# Substitutions in a minibinder against a Desulforhabdus response regulatory domain

Target, a response regulatory domain-containing protein from Desulforhabdus (possibly one domain of it): MLIIEADDLFRRNISERLRLENYEIFEANGETEAKNIIRRTDVDVVLLGLASIKKRGLALLKEIKELRPLTEVILMTPSEGLSLTLSIEGMKLGAFDDLLVPFDMETLLERVEEAFRQKKRKSGRRRSSTEVAEEERSNEDLSGKAKI

Starting design, a 70-residue helical minibinder: SEAREELEEAVEDIEEYVEENFSGKQYEEAEEIIEEALEVIAENPDDEEILIKALERVRERFLRLIREAQ

Modelled complex:
């Protein structure tokens, strides 16, 4: 997964905690580095910090979803000057969620896990509806649980 | 207060989204979020801490509702 955050300490703290959960972590401190990684690597989940780049962050979200439609993006929004309008816009652009900073690390871990499950679900639907239907007929008890 | 105005604006944003995107059960759930927000405003019109917490809760509940609808 990729963490896009300009604050080095905050980015490092998130990265360290996620590595304890055995996630493979790529890090970017800005838009340019993030785009280079997204072009070269098929990442499953992106954490996108909006503290310093608010509207440009939504443009980056849009670019990520255009390049990688199956990649799930979690926005991280500072709580000062909170606006639901920007959060709704992010969701309309395809964000999985928008978390207020500061957040409990448990909340982040839960949402990351949910984002990976969502990506797996979308990848299963795209890969084969026919294959799932055949498995369901042959192995009916496992059809709802055989998602990728 | 600033928190009250922000929470009132959030209610308006929710109403607009719901009118364009939700019906049935999702509409009813969004209305519950709105009703809770309006009740907090009515009971605590000048309590910035309570209003900020309500705004954070309303935001989290509504974004979850959007996520579940997608």
């Amino acid at each position: 997964m990729l963490i896009i955050e300009a604050d080095d300490l905050f980015r490092r703290n998130i990265s360290e905690r996620l590595r304890l959960e055995n996630y493979e972590i790529f890090e970017a401190n800005g838009e340019t580095e993030a785009k280079n990684i997204i072009r070269r690597t098929d990442v499953d989940v992106v954490l996108l910090g909006l503290a310093s780049i608010k509207k440009r962050g939504l443009a980056l979200l849009k670019e990520i979803k255009e390049l990688r439609p199956l990649t799930e993006v979690i926005l991280m929004t500072p709580s000062e000057g909170l606006s639901l309008t920007l959060s709704i816009e992010g969701m309309k652009l395809g964000a999985f969620d928008d978390l207020l900073v500061p957040f409990d690390m448990e909340t982040l871990l839960e949402r990351v896990e949910e984002a990976f499950r969502q990506k797996k679900r979308k990848s299963g639907r795209r890969r084969s509806s026919t294959e799932v239907a055949e498995e369901e007929r042959s192995n009916e008890d496992l059809s709802g649980k055989a998602k990728i | 207060s600033e928190a009250r105005e922000e929470l009132e604006e959030a209610v308006e944003d929710i109403e607009e989204y719901v009118e364009e995107n939700f019906s049935g059960k999702q509409y009813e759930e969004a209305e519950e979020i709105i009703e809770e927000a309006l009740e907090v405003i009515a009971e605590n019109p000048d309590d910035e801490e309570i209003l900020i917490k309500a705004l954070e809760r309303v935001r989290e509940r509504f974004l979850r509702l959007i996520r579940e609808a997608q």

The site spanned a target helix carrying L84, T85, S87, I88, M91 and K92, the loop residue F96, strand residues D97, D98 and L100, and R111 on another helix. The binder met this mixed greasy and charged surface with its first and third helices. All structures and changes in binding described here were computed, not measured.

Each mutant was built on the current lead, initially the starting design, and compared with it.

## 1. D13Y and L63V

With D13Y and L63V, computed binding fell sharply. Binder D13 had hydrogen-bonded to target T85, while L63 had rested against target S87 and D98. The mutant had no reliable placement, so its contacts could not show whether the bulky tyrosine or the shorter valine mattered more.

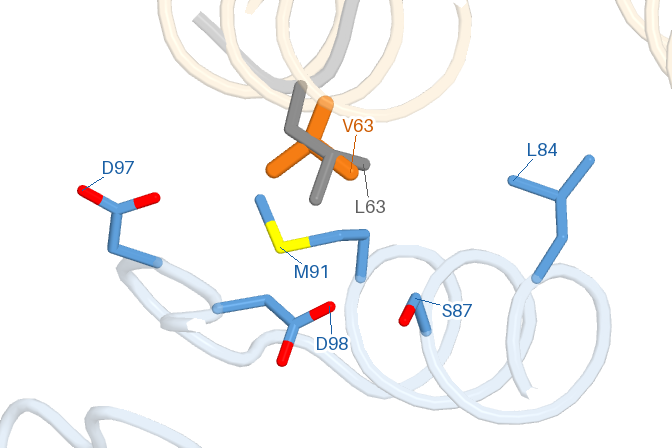
L63V near target L84, S87, M91, D97 and D98, with the old side chain gray, the new one orange and the target's residues blue. Dashes in these pictures mark polar contacts in a single prediction; the text follows the consensus of the predictions, so the two can differ.

## 2. E2R and E60H

E2R and E60H left predicted affinity about the same, and neither was kept. Binder position 2 made no lasting contact either way. H60 replaced a salt bridge to target R111 with packing against it and hydrogen bonds to D97 and R111. The binder shifted, bringing its L63 onto target I88 and M91 but loosening helix 1 at L84 and T85. Gains and losses may have cancelled.

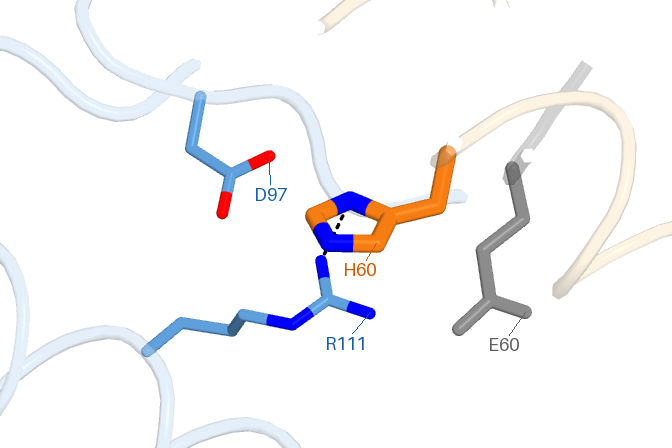
E60H with target D97 and R111.

## 3. R64K and I66V

The modelled interaction became much weaker with R64K and I66V. Binder K64 no longer sat near the like-charged target R111, and V66 still touched M91. Elsewhere, binder L55 left target L82, and R67 lost its salt bridge to E114. These modest changes did not readily explain so large a drop.

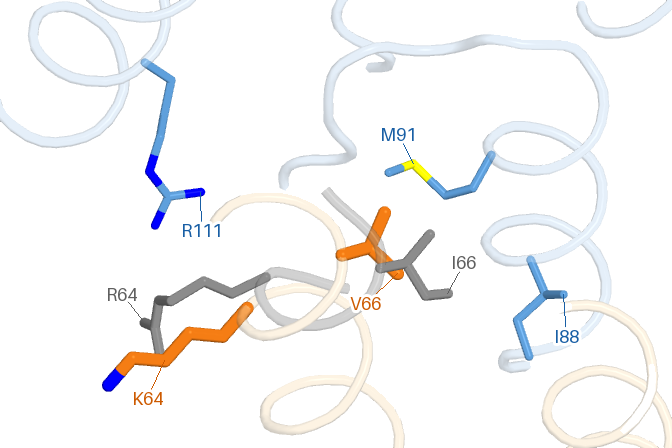
I66V and R64K with target I88, M91 and R111.

## 4. E6D and R59L

E6D with R59L was expected to reduce affinity greatly. Binder position 6 only grazed the target in either form. R59, however, had lain along target L82, L84 and L100 while hydrogen-bonding to S87 and forming a salt bridge with D98. Leucine kept some packing but none of the polar bonds, making it the likelier cause.

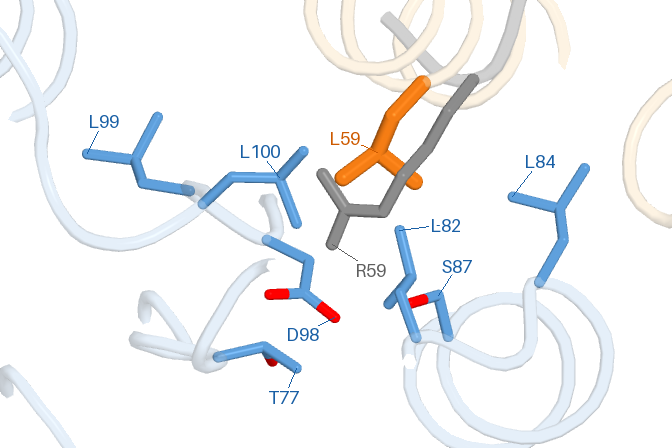
R59L among target L82, L84, S87, D98 and L100.

## 5. E60H and I66V

Computed binding went up with E60H and I66V, and this mutant became the current lead. Binder H60 again linked target D97 and R111, while V66 stayed on M91. As the binder shifted, its L63 gained target I88, L55 gained L100, and D13 moved from T85 to L84.

Histidine can donate and accept hydrogen bonds, which plausibly suits a spot between an acid and a base. Yet neither substitution had helped alongside its earlier partner, so the credit belonged to the combination.

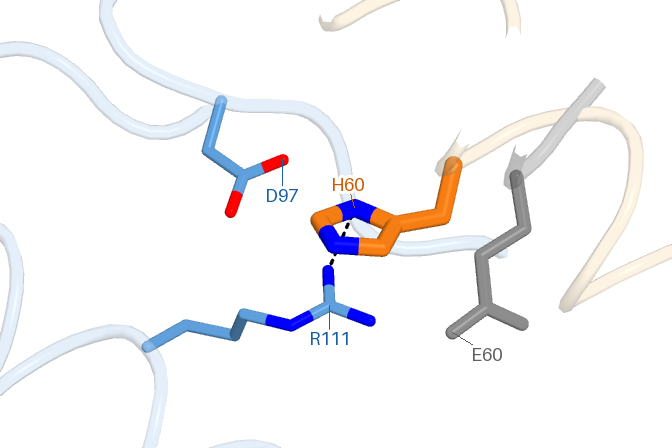
E60H beside target D97 and R111.

## 6. E56D and R67V

E56D and R67V weakened the modelled interaction. Binder position 56 remained marginal, brushing target R111. R67 had covered target M91 and F96 and hydrogen-bonded to the F96 backbone, whereas valine reached only M91. Binder V66 also slid from M91 to K92. The lost reach at position 67 probably contributed.

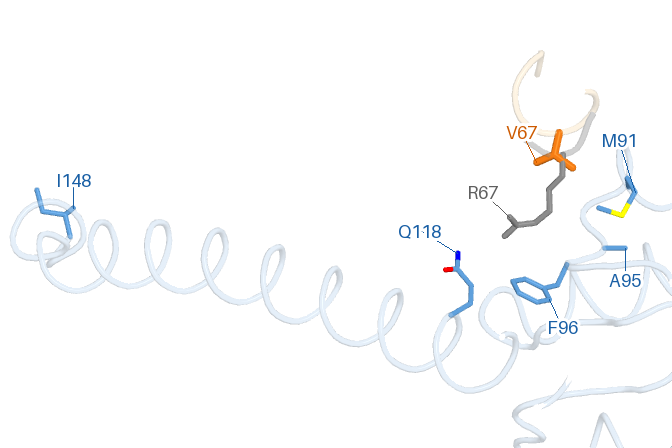
R67V near target M91, A95 and F96.

## 7. R59N and F62I

Predicted affinity dropped steeply with R59N and F62I, and the model could not settle on a bound arrangement. Binder F62 had lain against target I88. Asparagine at position 59, though polar, lacked the length and charge with which arginine had engaged target D98. That fitted mutant 4, although losing the phenylalanine ring could also have mattered.

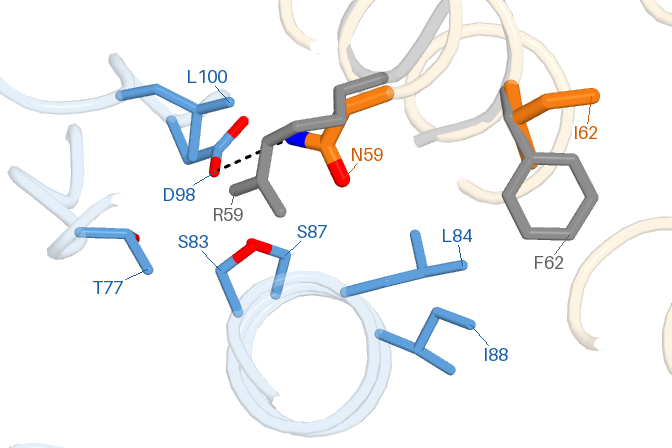
R59N and F62I near target L84, S87, I88, D98 and L100.

## 8. Y17H, H60Q and R67Y

Together, Y17H, H60Q and R67Y made the modelled interaction far weaker. Binder H17 kept target I88 and added K92. Q60 hydrogen-bonded to target R111 but no longer to D97. Y67 spread over target M91, A95 and F96 without arginine's backbone hydrogen bond. Binder R64 and R59 made new polar contacts, which apparently did not compensate, and no single substitution could be blamed.

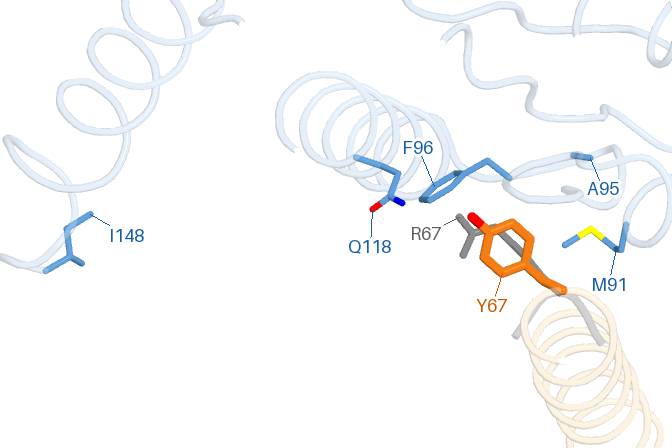
R67Y with target M91, A95 and F96.

## 9. Y17H, L63A and Q70K

Y17H, L63A and Q70K brought a large fall in computed binding and left no dependable pose. In the current lead, binder L63 nestled among target L84, S87, I88, M91 and D98, a space alanine would probably leave partly empty. Y17H also shrank the ring on target I88, and Q70K put a positive charge where glutamine had touched target K92.

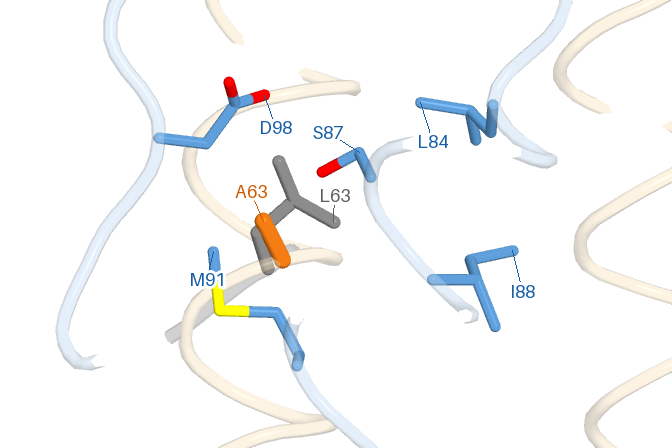
L63A among target L84, S87, I88, M91 and D98.

## 10. L55Y and L63Q

A major loss of affinity was predicted for L55Y with L63Q, and the binder's position became uncertain. Glutamine is close to leucine in size, but its amide would be costly to bury against target L84, I88 and M91. Tyrosine might also have crowded target L100, which binder L55 had contacted.

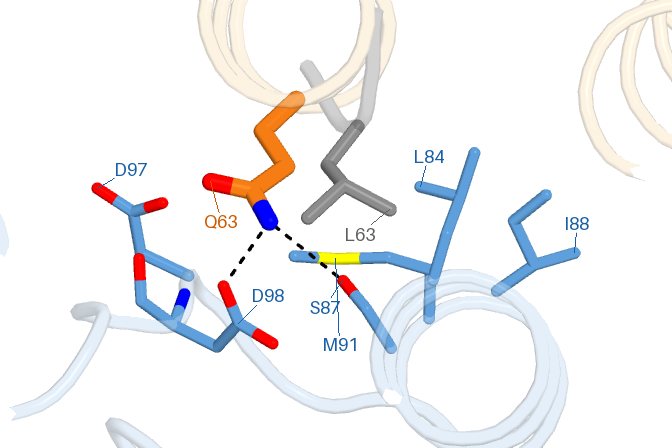
L63Q near target L84, S87, I88, M91, D97 and D98.

## 11. A10Y and R64L

Computed binding went down with A10Y and R64L. Binder Y10 leaned on target L84, which alanine had only skimmed, while binder R59 and L63 lost touch with that residue. The added ring may have displaced existing packing. L64 also gave up arginine's salt bridge to target E114 for glancing contacts, and the two effects could not be separated.

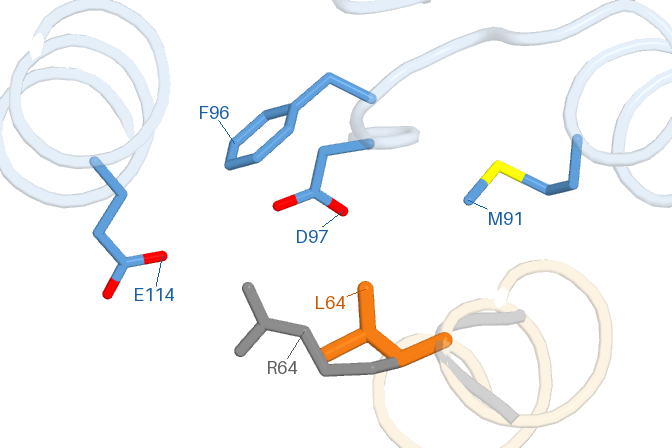
R64L with target M91, F96, D97 and E114.

## 12. L63K and R64N

L63K and R64N were expected to reduce affinity severely, and no trustworthy complex emerged. Binder K63 put a charge where leucine had met a largely nonpolar patch, and nearby target D98 apparently offered no rescue. N64 could not reproduce the salt bridge to target E114, but position 63 was the stronger suspect given the earlier mutants.

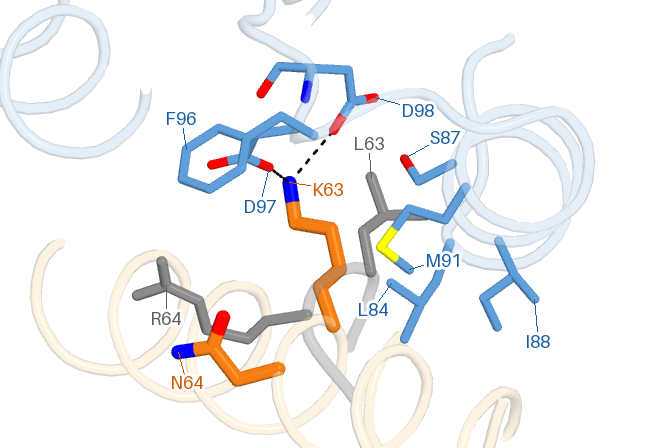
L63K and R64N near target L84, I88, M91, D97 and D98.

## 13. Y17L, L55M and R67A

The modelled interaction weakened greatly with Y17L, L55M and R67A. Binder L17 still met target I88, and M55 traded target L100 for L82. A67 scarcely reached target M91 and lost F96 altogether. Like valine and tyrosine before it, alanine lacked the hydrogen bond to the F96 backbone, suggesting that this bond was worth keeping.

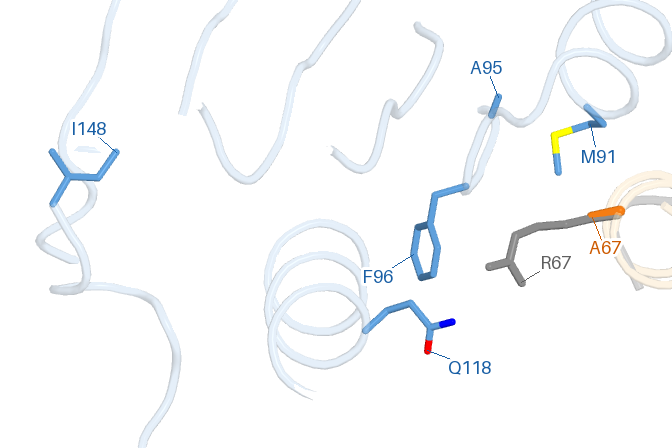
R67A near target M91, A95 and F96.

## 14. I52M, E56A and R64K

I52M, E56A and R64K were expected to enhance affinity, and all three were carried into a new lead. Binder M52 came within grazing distance of target S79 and L100. A56 settled on target L100, where glutamate had only brushed T107 and R111. A small nonpolar side chain may have suited that leucine better than an acid. K64 made no persistent contact, so the salt bridge to target E114 was dispensable in this combination.

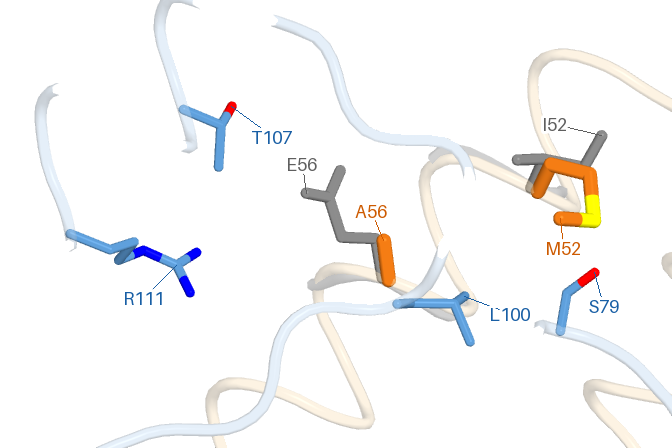
E56A and I52M with target S79, L100, T107 and R111.

## 15. D13V, L63F and Q70N

Computed binding went far down with D13V, L63F and Q70N. Binder V13 kept target L84, but N70 fell short of target K92. F63 left target L84, S87 and I88 for A95, F96 and D97, and binder R67 lost M91. The ring seemed to fit leucine's space poorly, suggesting that shape mattered as well as hydrophobicity.

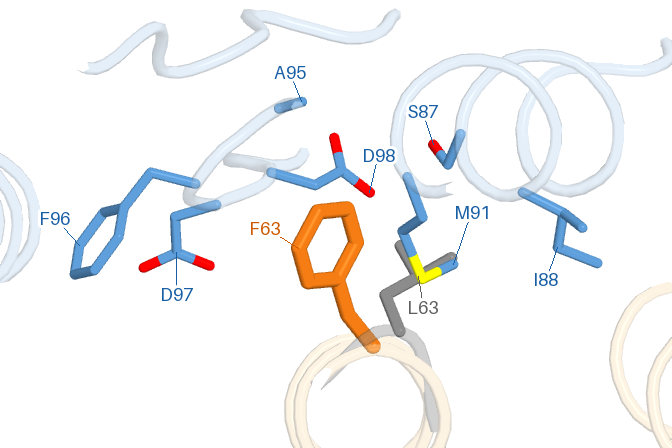
L63F among target I88, M91, A95, F96, D97 and D98.

## 16. E2R and E6L

The modelled interaction grew stronger with E2R and E6L, and both were kept. Binder R2 formed a salt bridge with target E80, and L6 packed against the same residue, which E6 had merely skirted. Removing acids near an acidic loop plausibly helped. R2 had found no partner in mutant 2, so its contact may have depended on L6 or on the intervening substitutions.

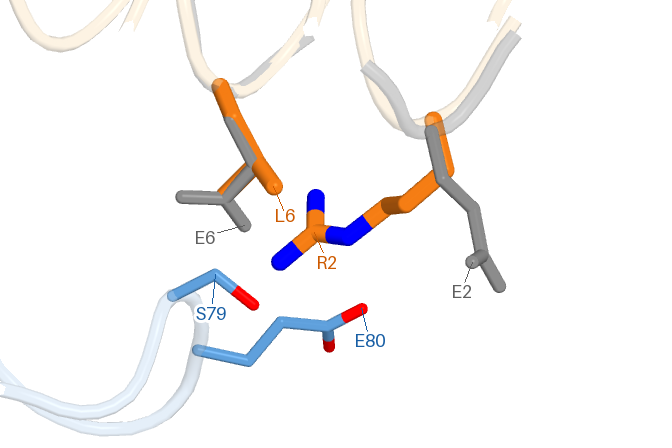
E6L and E2R with target S79 and E80.

## The final design

Mutant 16 was the best overall, with predicted binding far stronger than at the start and a confidently modelled interface. It carried E2R, E6L, I52M, E56A, E60H, R64K and I66V.

Final sequence: SRARELLEEAVEDIEEYVEENFSGKQYEEAEEIIEEALEVIAENPDDEEILMKALARVRHRFLKLVREAQ

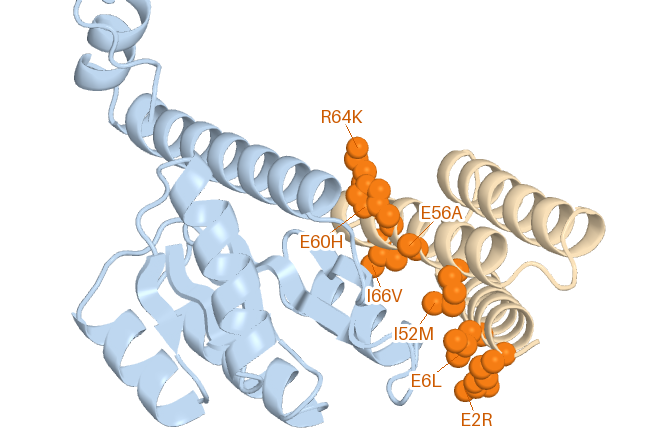
The whole final complex, with the target pale blue, the binder pale orange and side chains that differ from the start as orange spheres.

## What this target wants from a binder

Since substitutions were never tried alone, these preferences are inferences. The predictions favor a core on binder helix 3: leucine at 63 against target L84, I88 and M91, arginine at 59 reaching S87 and D98, and arginine at 67 bonding to the F96 backbone. Histidine at 60 suits target D97 and R111, in combination with valine at 66 on M91.

Around that core, they favor keeping binder Y17 and F62 on target I88, with nonpolar L55 and A56 on L100. Near target E80, they favor a positive side chain at binder position 2 and a nonpolar one at 6, in place of acids.

The predictions argue against shortening or neutralizing binder R59 and R67. Above all, they argue against making L63 smaller, polar, charged or aromatic, since every mutant that replaced it had much weaker computed binding.